# Mutating a helical minibinder against a Bacteroidales sigma-70 factor

The target is an RNA polymerase sigma-70 factor from Bacteroidales, or possibly one domain of it. The site is almost entirely helical. It combines hydrophobic target residues (F5, Y9, F38, V39, L42, L45) with an acidic stretch (D28, E31, D32, D36) and flanking residues such as N6, K43, H46 and Y47.

Target sequence: MQIYFNRFYEKNILRFTNFACSYVKQRDIAEDIVSDSFVVFLKQLHYLDLNSNLEGYCLTIIKNKSLDYLRQQELHYRAISNMQSAALSAIRLNITSLEACNPSEVFSNEIKQIIKETMNDLGPRTSEVFTLSRLKNKTHKEIAKHLSISIKGVEFHISKALSLLRERLKDYYR

The 65-residue binder meets this surface with helices 1 and 2. Its starting sequence is: SKREARKRLYRELIEALVALEEEENRLIRASESEEDKARIREIARIAWDRSIRIYEQRVRAVEAA

A model of the two together, with the target as the first chain:
Amino acid sequence: MQIYFNRFYEKNILRFTNFACSYVKQRDIAEDIVSDSFVVFLKQLHYLDLNSNLEGYCLTIIKNKSLDYLRQQELHYRAISNMQSAALSAIRLNITSLEACNPSEVFSNEIKQIIKETMNDLGPRTSEVFTLSRLKNKTHKEIAKHLSISIKGVEFHISKALSLLRERLKDYYR
Amino acid sequence: SKREARKRLYRELIEALVALEEEENRLIRASESEEDKARIREIARIAWDRSIRIYEQRVRAVEAA
């Protein structure tokens, strides 16, 4: 069994910090939230299914701690009563936005965009072969027959597609 | 400051866990049996949990100062 902690940490620490900072607006606060959240994640890591969405799990912890911070900020500004309404409104909007956030999907749009761009760059024949193989579950023989090309040609297109995807997704699958 | 001390302790924890992962991987690769590999993984898990407990104790000491 292989442990992926160092790769997971290096891949995600900046992305997690940027996520938290987009809501709490202060980088040092975001760093504290992320480090506290990551320690919670580390305590659970050996009991988690490594095939599950580990980034989503860690982002859920970050979301909850960021909400705790924002709610405490809201209470603080209400208590001083002379707070400018714009600042209080901004905090409330950040709370509402973060409550609506689905942590399991935070990074999925990046992956979808990279795949889309890669399919476009591969050209129509390679993209078609890859789609038939990976999305339609056709065997190489079935693809070869369907497209009237050799099995070797099918293998070439699949290898080309996987090589380019691997390169462009390297930060997600190290 | 307390904040700088907490940051240093966090960095030390991360470095310790990275080193632990590297050593565990080395020992697993050198092992000839699944029984030995299982023993190595259990020892590593115990060391991992202990490293986190030590970190938490040190952070509490900094915050209480």

All structures and binding outcomes here are computed predictions, not measurements. Each round mutates the reference, meaning the best design so far.

1. Against the reference, R45I/I52Q loses on predicted affinity. On binder helix 2, R45 lies against target H46 and hydrogen-bonds to Y47, while I52 rests on target L42 and K43. The pair removes a hydrogen-bond donor and makes a hydrophobic contact polar. The variant cannot be placed reliably, and either change could be responsible.

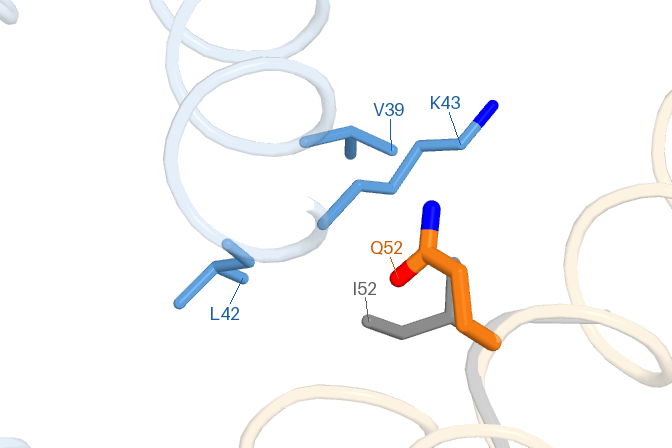
I52Q near target V39, L42 and K43, with the variant superposed on the earlier design's pose; old side chains are gray, new ones orange and target residues blue. Dashes in these pictures mark polar contacts in a single prediction; the text counts only contacts that most of the models share.

2. For Y10W/I14S, predicted affinity is lower than the reference's. On binder helix 1, Y10 covers target S35 and V39, and I14 meets target Y9 and F38. The new pose is uncertain. Tryptophan may crowd the site, or serine may leave the aromatic rings uncovered.

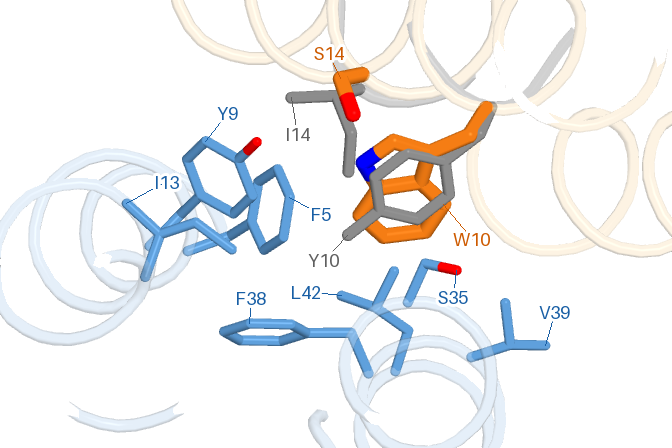
Y10W/I14S with target F5, Y9, I13, S35, F38, V39 and L42.

3. Built from the reference, W48E/Y55L is predicted to be the weaker binder. Binder W48 spans target F5, L42, L45 and H46 and hydrogen-bonds to the L42 backbone, while binder Y55 touches target V39. No dependable pose emerges. Glutamate seems a poor substitute for a large ring on this hydrophobic patch, though Y55L may contribute too.

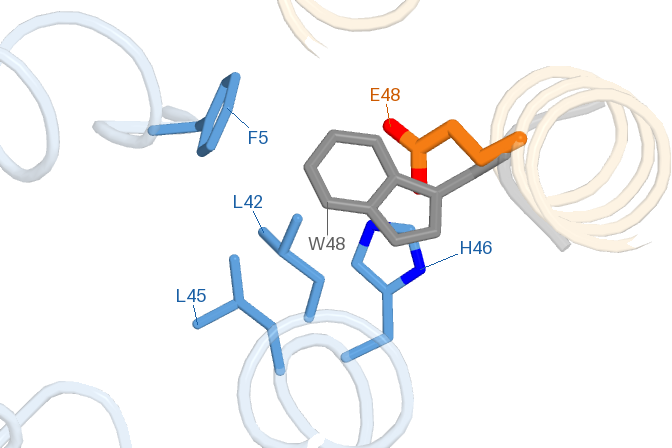
W48E, superposed on the earlier design's pose, with target F5, L42, L45 and H46.

4. The modelled interaction of E21M loses strength against the reference. Binder E21, on helix 1, sits against target I3 and F5 and hydrogen-bonds to the backbone of Y4, F5 and N6. Methionine cannot reproduce those bonds, but without a trustworthy pose we cannot tell whether their loss or its own fit is the problem.

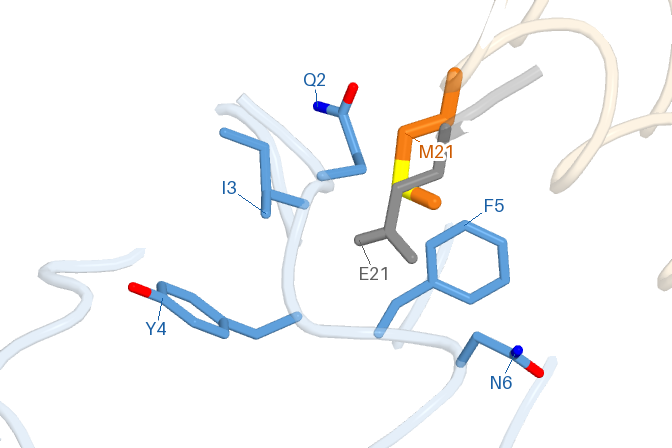
E21M beside target Q2, I3, Y4, F5 and N6.

5. K7A/I52E is predicted to underperform the reference. Alanine removes the salt bridge from binder K7 to target E31, and glutamate puts a charge where binder I52 meets target L42. The placement is again uncertain. Both polar substitutions at 52 have accompanied a loss, which suggests a hydrophobic preference, but neither is tested alone.

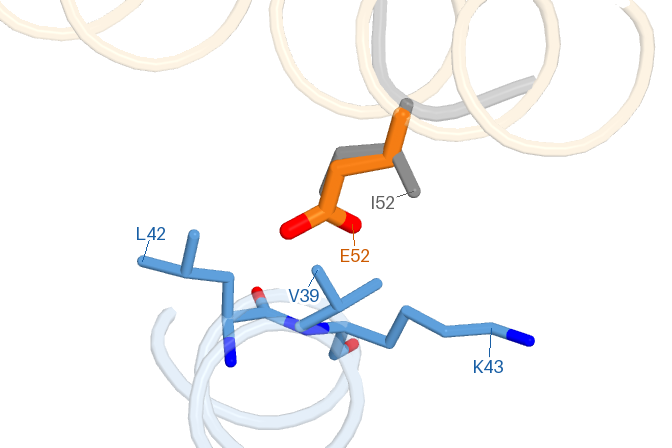
I52E, superposed on the earlier design's pose, with target V39, L42 and K43.

6. V18S is predicted to bind tighter than the reference. Binder V18, on helix 1, presses against target F5 and N6, whereas serine hydrogen-bonds to N6. The smaller, unbranched side chain may simply fit better, so the new bond need not be the cause. V18S is carried forward.

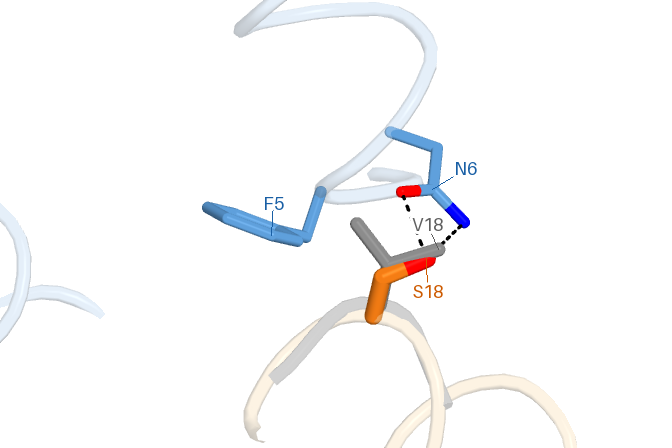
V18S next to target F5 and N6.

7. Y10F/A16R wins on predicted affinity by a wide margin. Binder F10 keeps tyrosine's contacts with target S35 and V39 and adds Y9 and F38. Removing the hydroxyl plausibly lets the ring settle among these aromatics. Binder position 16 makes no lasting target contact before or after, so F10 is the likelier cause, although it is not isolated. Both mutations enter the reference.

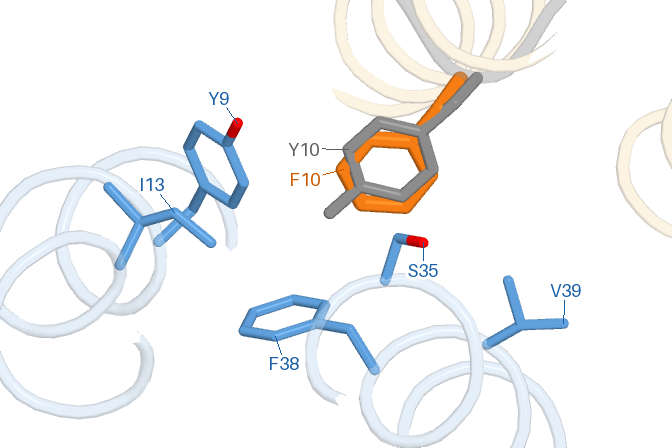
Y10F among target Y9, I13, S35, F38 and V39.

8. For R29K, predicted affinity is similar to the reference's. Neither arginine nor lysine at this helix 1 position of the binder engages the target consistently, and the charge is conserved. The reference stays.

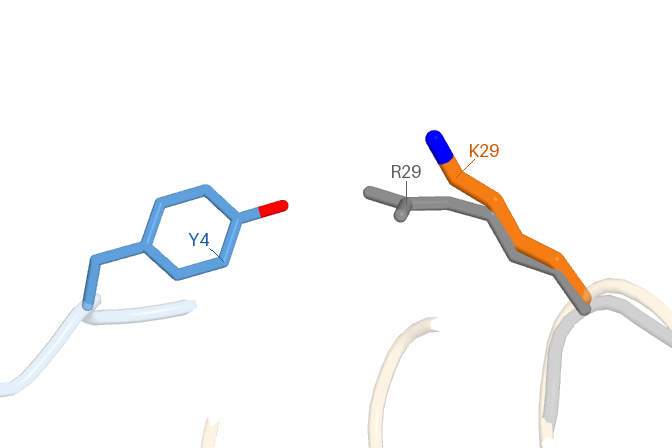
R29K shown with target Y4.

9. R45K is predicted to be neither stronger nor weaker than the reference. Binder R45 here leans on target H46, and lysine reaches both H46 and Y47. Elsewhere, binder E21 loses a hydrogen bond to the target N6 backbone. Either long, basic side chain appears to serve, and R45 is retained.

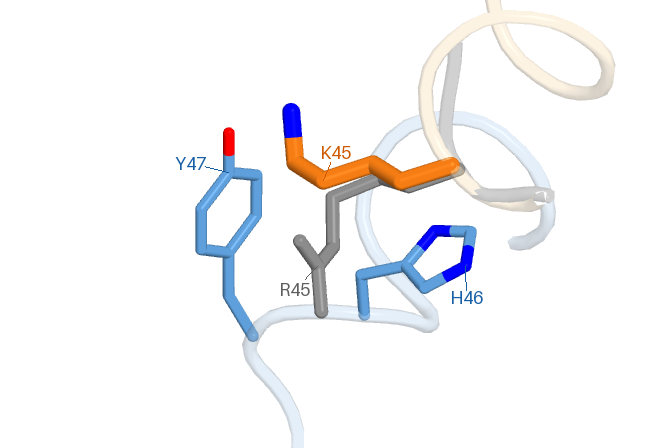
R45K beside target H46 and Y47.

10. The modelled interaction of S18A/S51R keeps the strength of the reference. Binder S18 only grazes target F5 and N6 in this model, while alanine sits against both. Binder position 51, on helix 2, has no persistent target contact either way. The serine hydroxyl looks dispensable, but neither mutation is kept.

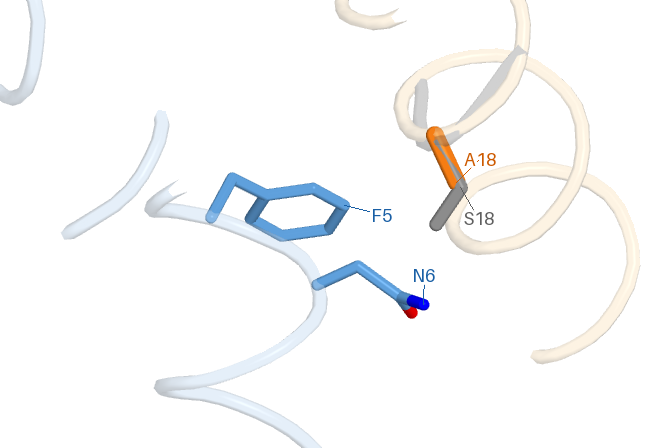
S18A with target F5 and N6.

11. R3Y is predicted to outperform the reference. At the start of binder helix 1, tyrosine keeps arginine's contact with target D28 but gives up its salt bridge to D32. Binder R6 now lies along target D32 and hydrogen-bonds to S35, while binder F10 loses target V39. Perhaps the ring helps R6 seat itself on the acidic stretch. R3Y joins the reference.

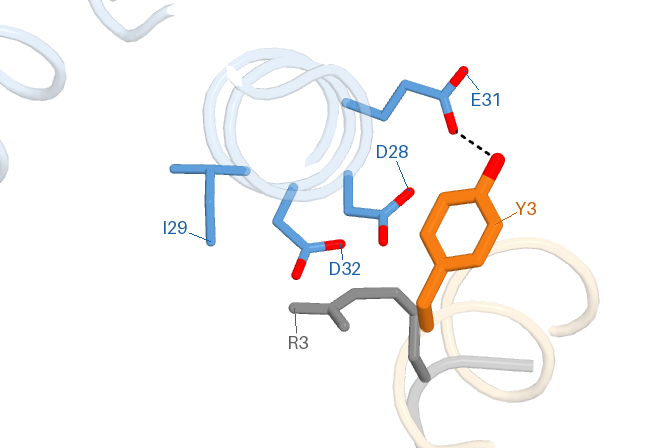
R3Y near target D28, I29, E31 and D32.

12. L17Q and the reference are predicted to bind about equally. Binder L17, midway along helix 1, touches target F5 and L42. Glutamine keeps only F5, but binder L13 moves onto target L42, which may compensate. The mutation is not adopted.

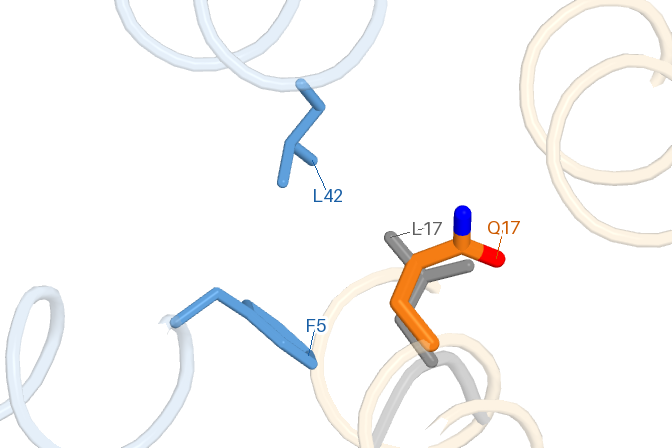
L17Q with target F5 and L42.

13. Against the reference, L13R loses heavily on predicted affinity. Binder L13 merely brushes target V39 and L42, and arginine holds no stable contact. Binder L17 also leaves target L42, although binder E56 gains packing against target K43. A long, charged side chain probably disturbs this hydrophobic region, even though the leucine's own contact is light.

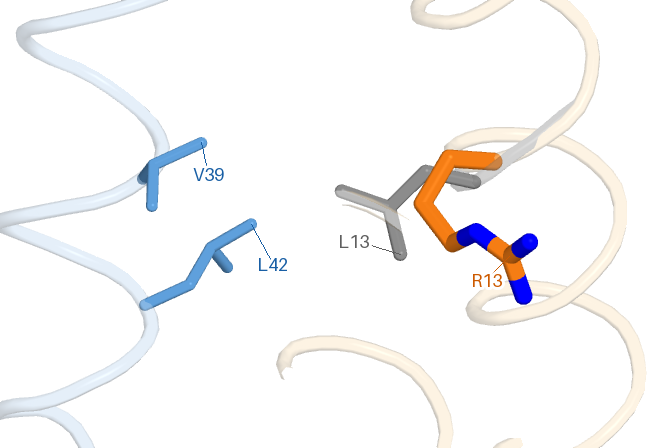
L13R near target V39 and L42.

14. For R6Y, predicted affinity is far lower than the reference's. Binder R6, on helix 1, forms salt bridges with target D32 and D36 and a hydrogen bond with S35. Tyrosine keeps none of these, and binder F10 regaining target V39 does not make up the difference. This acidic spot appears to need arginine's charge and multiple donors.

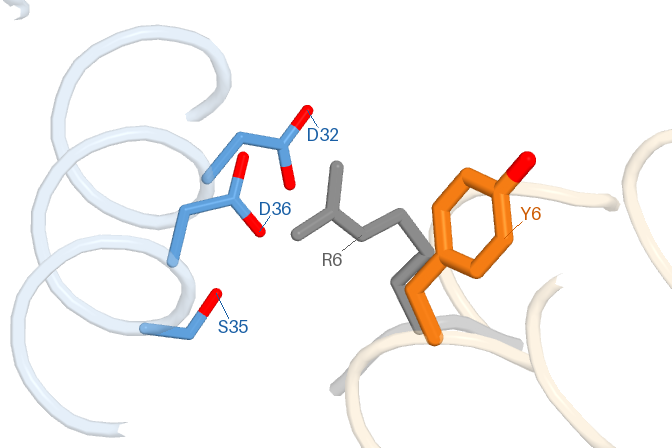
R6Y with target D32, S35 and D36.

15. L17Q/E21I is predicted to be a stronger binder than the reference. Binder E21 by now lies against target I3 and F5 without its original backbone hydrogen bonds, and isoleucine contacts F5 alone. Binder Q17 again keeps target F5 and leaves L42 to binder L13, while binder W48 loses target F5. Since L17Q alone is neutral, E21I probably supplies the gain, at least alongside Q17. A compact hydrophobic group may suit the F5 ring; methionine has different geometry and was tried in an earlier background. Both mutations are carried forward.

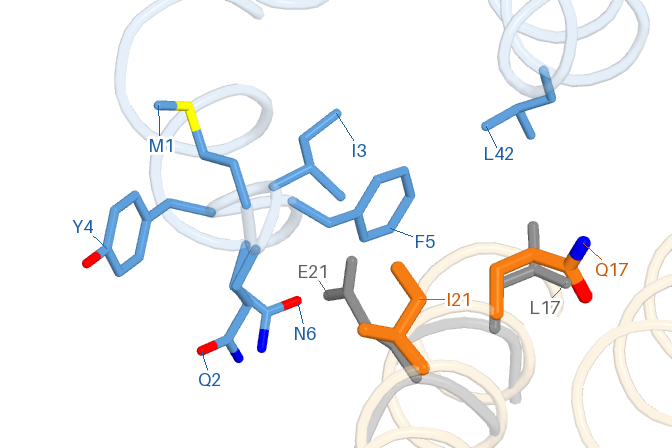
L17Q/E21I with target M1, Q2, I3, Y4, F5, N6 and L42.

16. The modelled interaction of Y3M loses strength against the reference. Binder Y3 now covers target D28 and D32, but methionine reaches only D28, and binder R6 loses its hydrogen bond to target S35. This fits the idea that the ring supports R6.

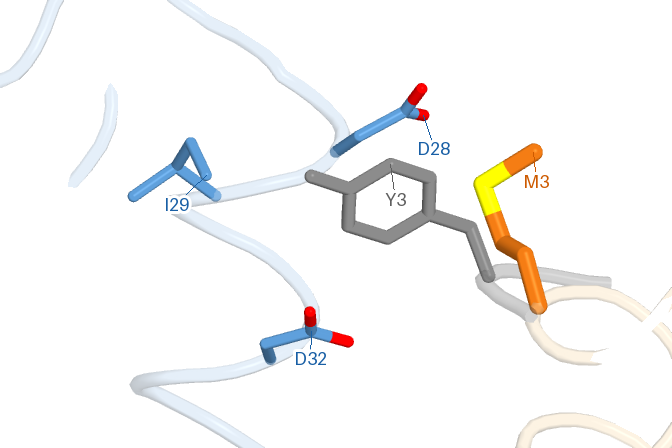
Y3M near target D28, I29 and D32.

17. S18A is predicted to perform like the reference. Alanine preserves binder S18's contact with target F5 and drops its hydrogen bond to N6. With the mutation now isolated, small size seems a better explanation than that bond for serine's advantage over valine. S18 stays.

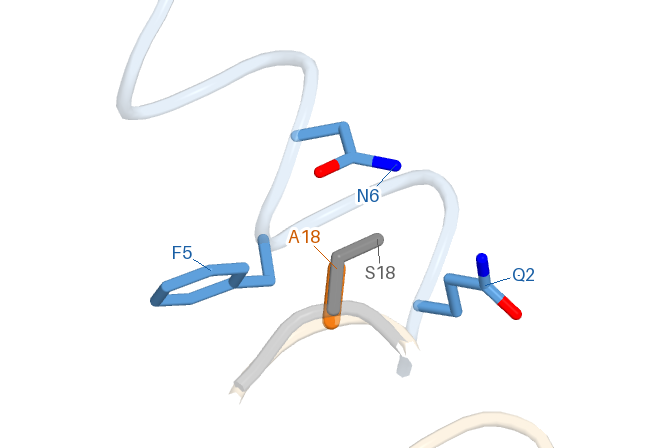
S18A beside target Q2, F5 and N6.

18. Y3R/A44G is predicted to bind more weakly than the reference. Binder R3 forms salt bridges with target D28 and D32 and hydrogen-bonds to the D28 backbone. However, binder R6 loses its packing on target D32 and its bond to S35, and binder E56 leaves target V39. Binder G44 skims target H46, where alanine had no regular contact, and may loosen helix 2. The two effects cannot be separated, but the result agrees with round 11.

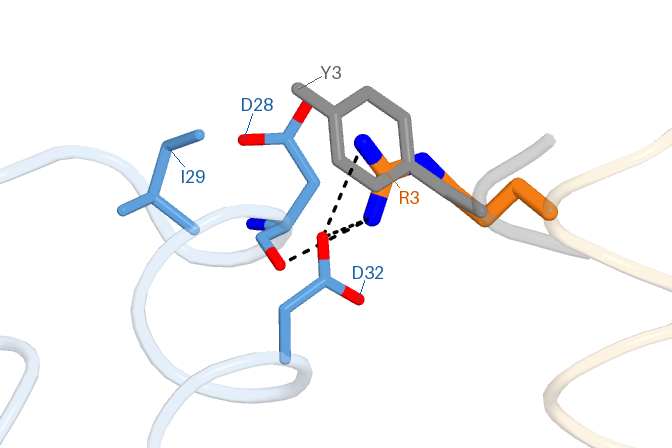
Y3R near target D28, I29 and D32.

The best design is the round 15 variant, which carries R3Y/Y10F/A16R/L17Q/V18S/E21I. It has a confidently modelled interface and is predicted to bind far better than the start.

Final sequence: SKYEARKRLFRELIERQSALIEEENRLIRASESEEDKARIREIARIAWDRSIRIYEQRVRAVEAA

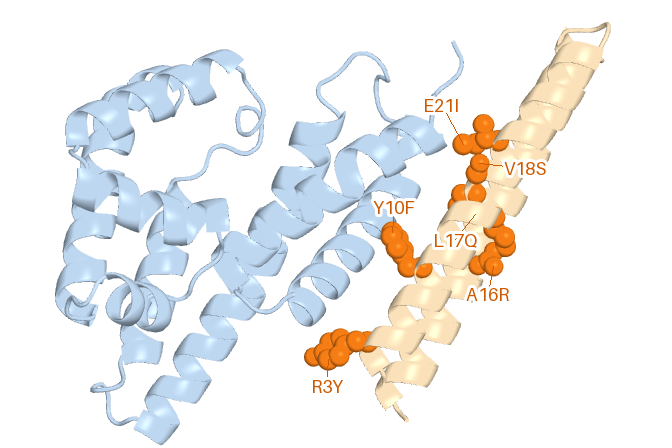
The final complex, with the target pale blue, the binder pale orange and side chains that differ from the start as orange spheres.

Along the target's acidic stretch, the predictions favor arginine at binder position 6, bridging target D32 and D36, with tyrosine rather than arginine or methionine at binder position 3. Binder K7 pairs with target E31, though its contribution is not isolated.

On the hydrophobic face, they favor binder F10 and I14 against target Y9 and F38, and binder L13 beside target L42. Around target F5, they favor a small serine or alanine at binder 18 and isoleucine at 21, tested together with Q17. Position 17 accepts leucine or glutamine.

On binder helix 2, the favored designs keep W48 and I52 on target L42, Y55 on target V39 and E56 paired with target K43, although none is tested singly. Arginine or lysine serves at binder 45, beside target H46.

The predictions argue most strongly against tyrosine at binder 6 and arginine at 13, and more tentatively against polar replacements at 14, 48 and 52. They also caution against counting on salt bridges alone, since R3 forms them where Y3 cannot and still gives the weaker predicted binder.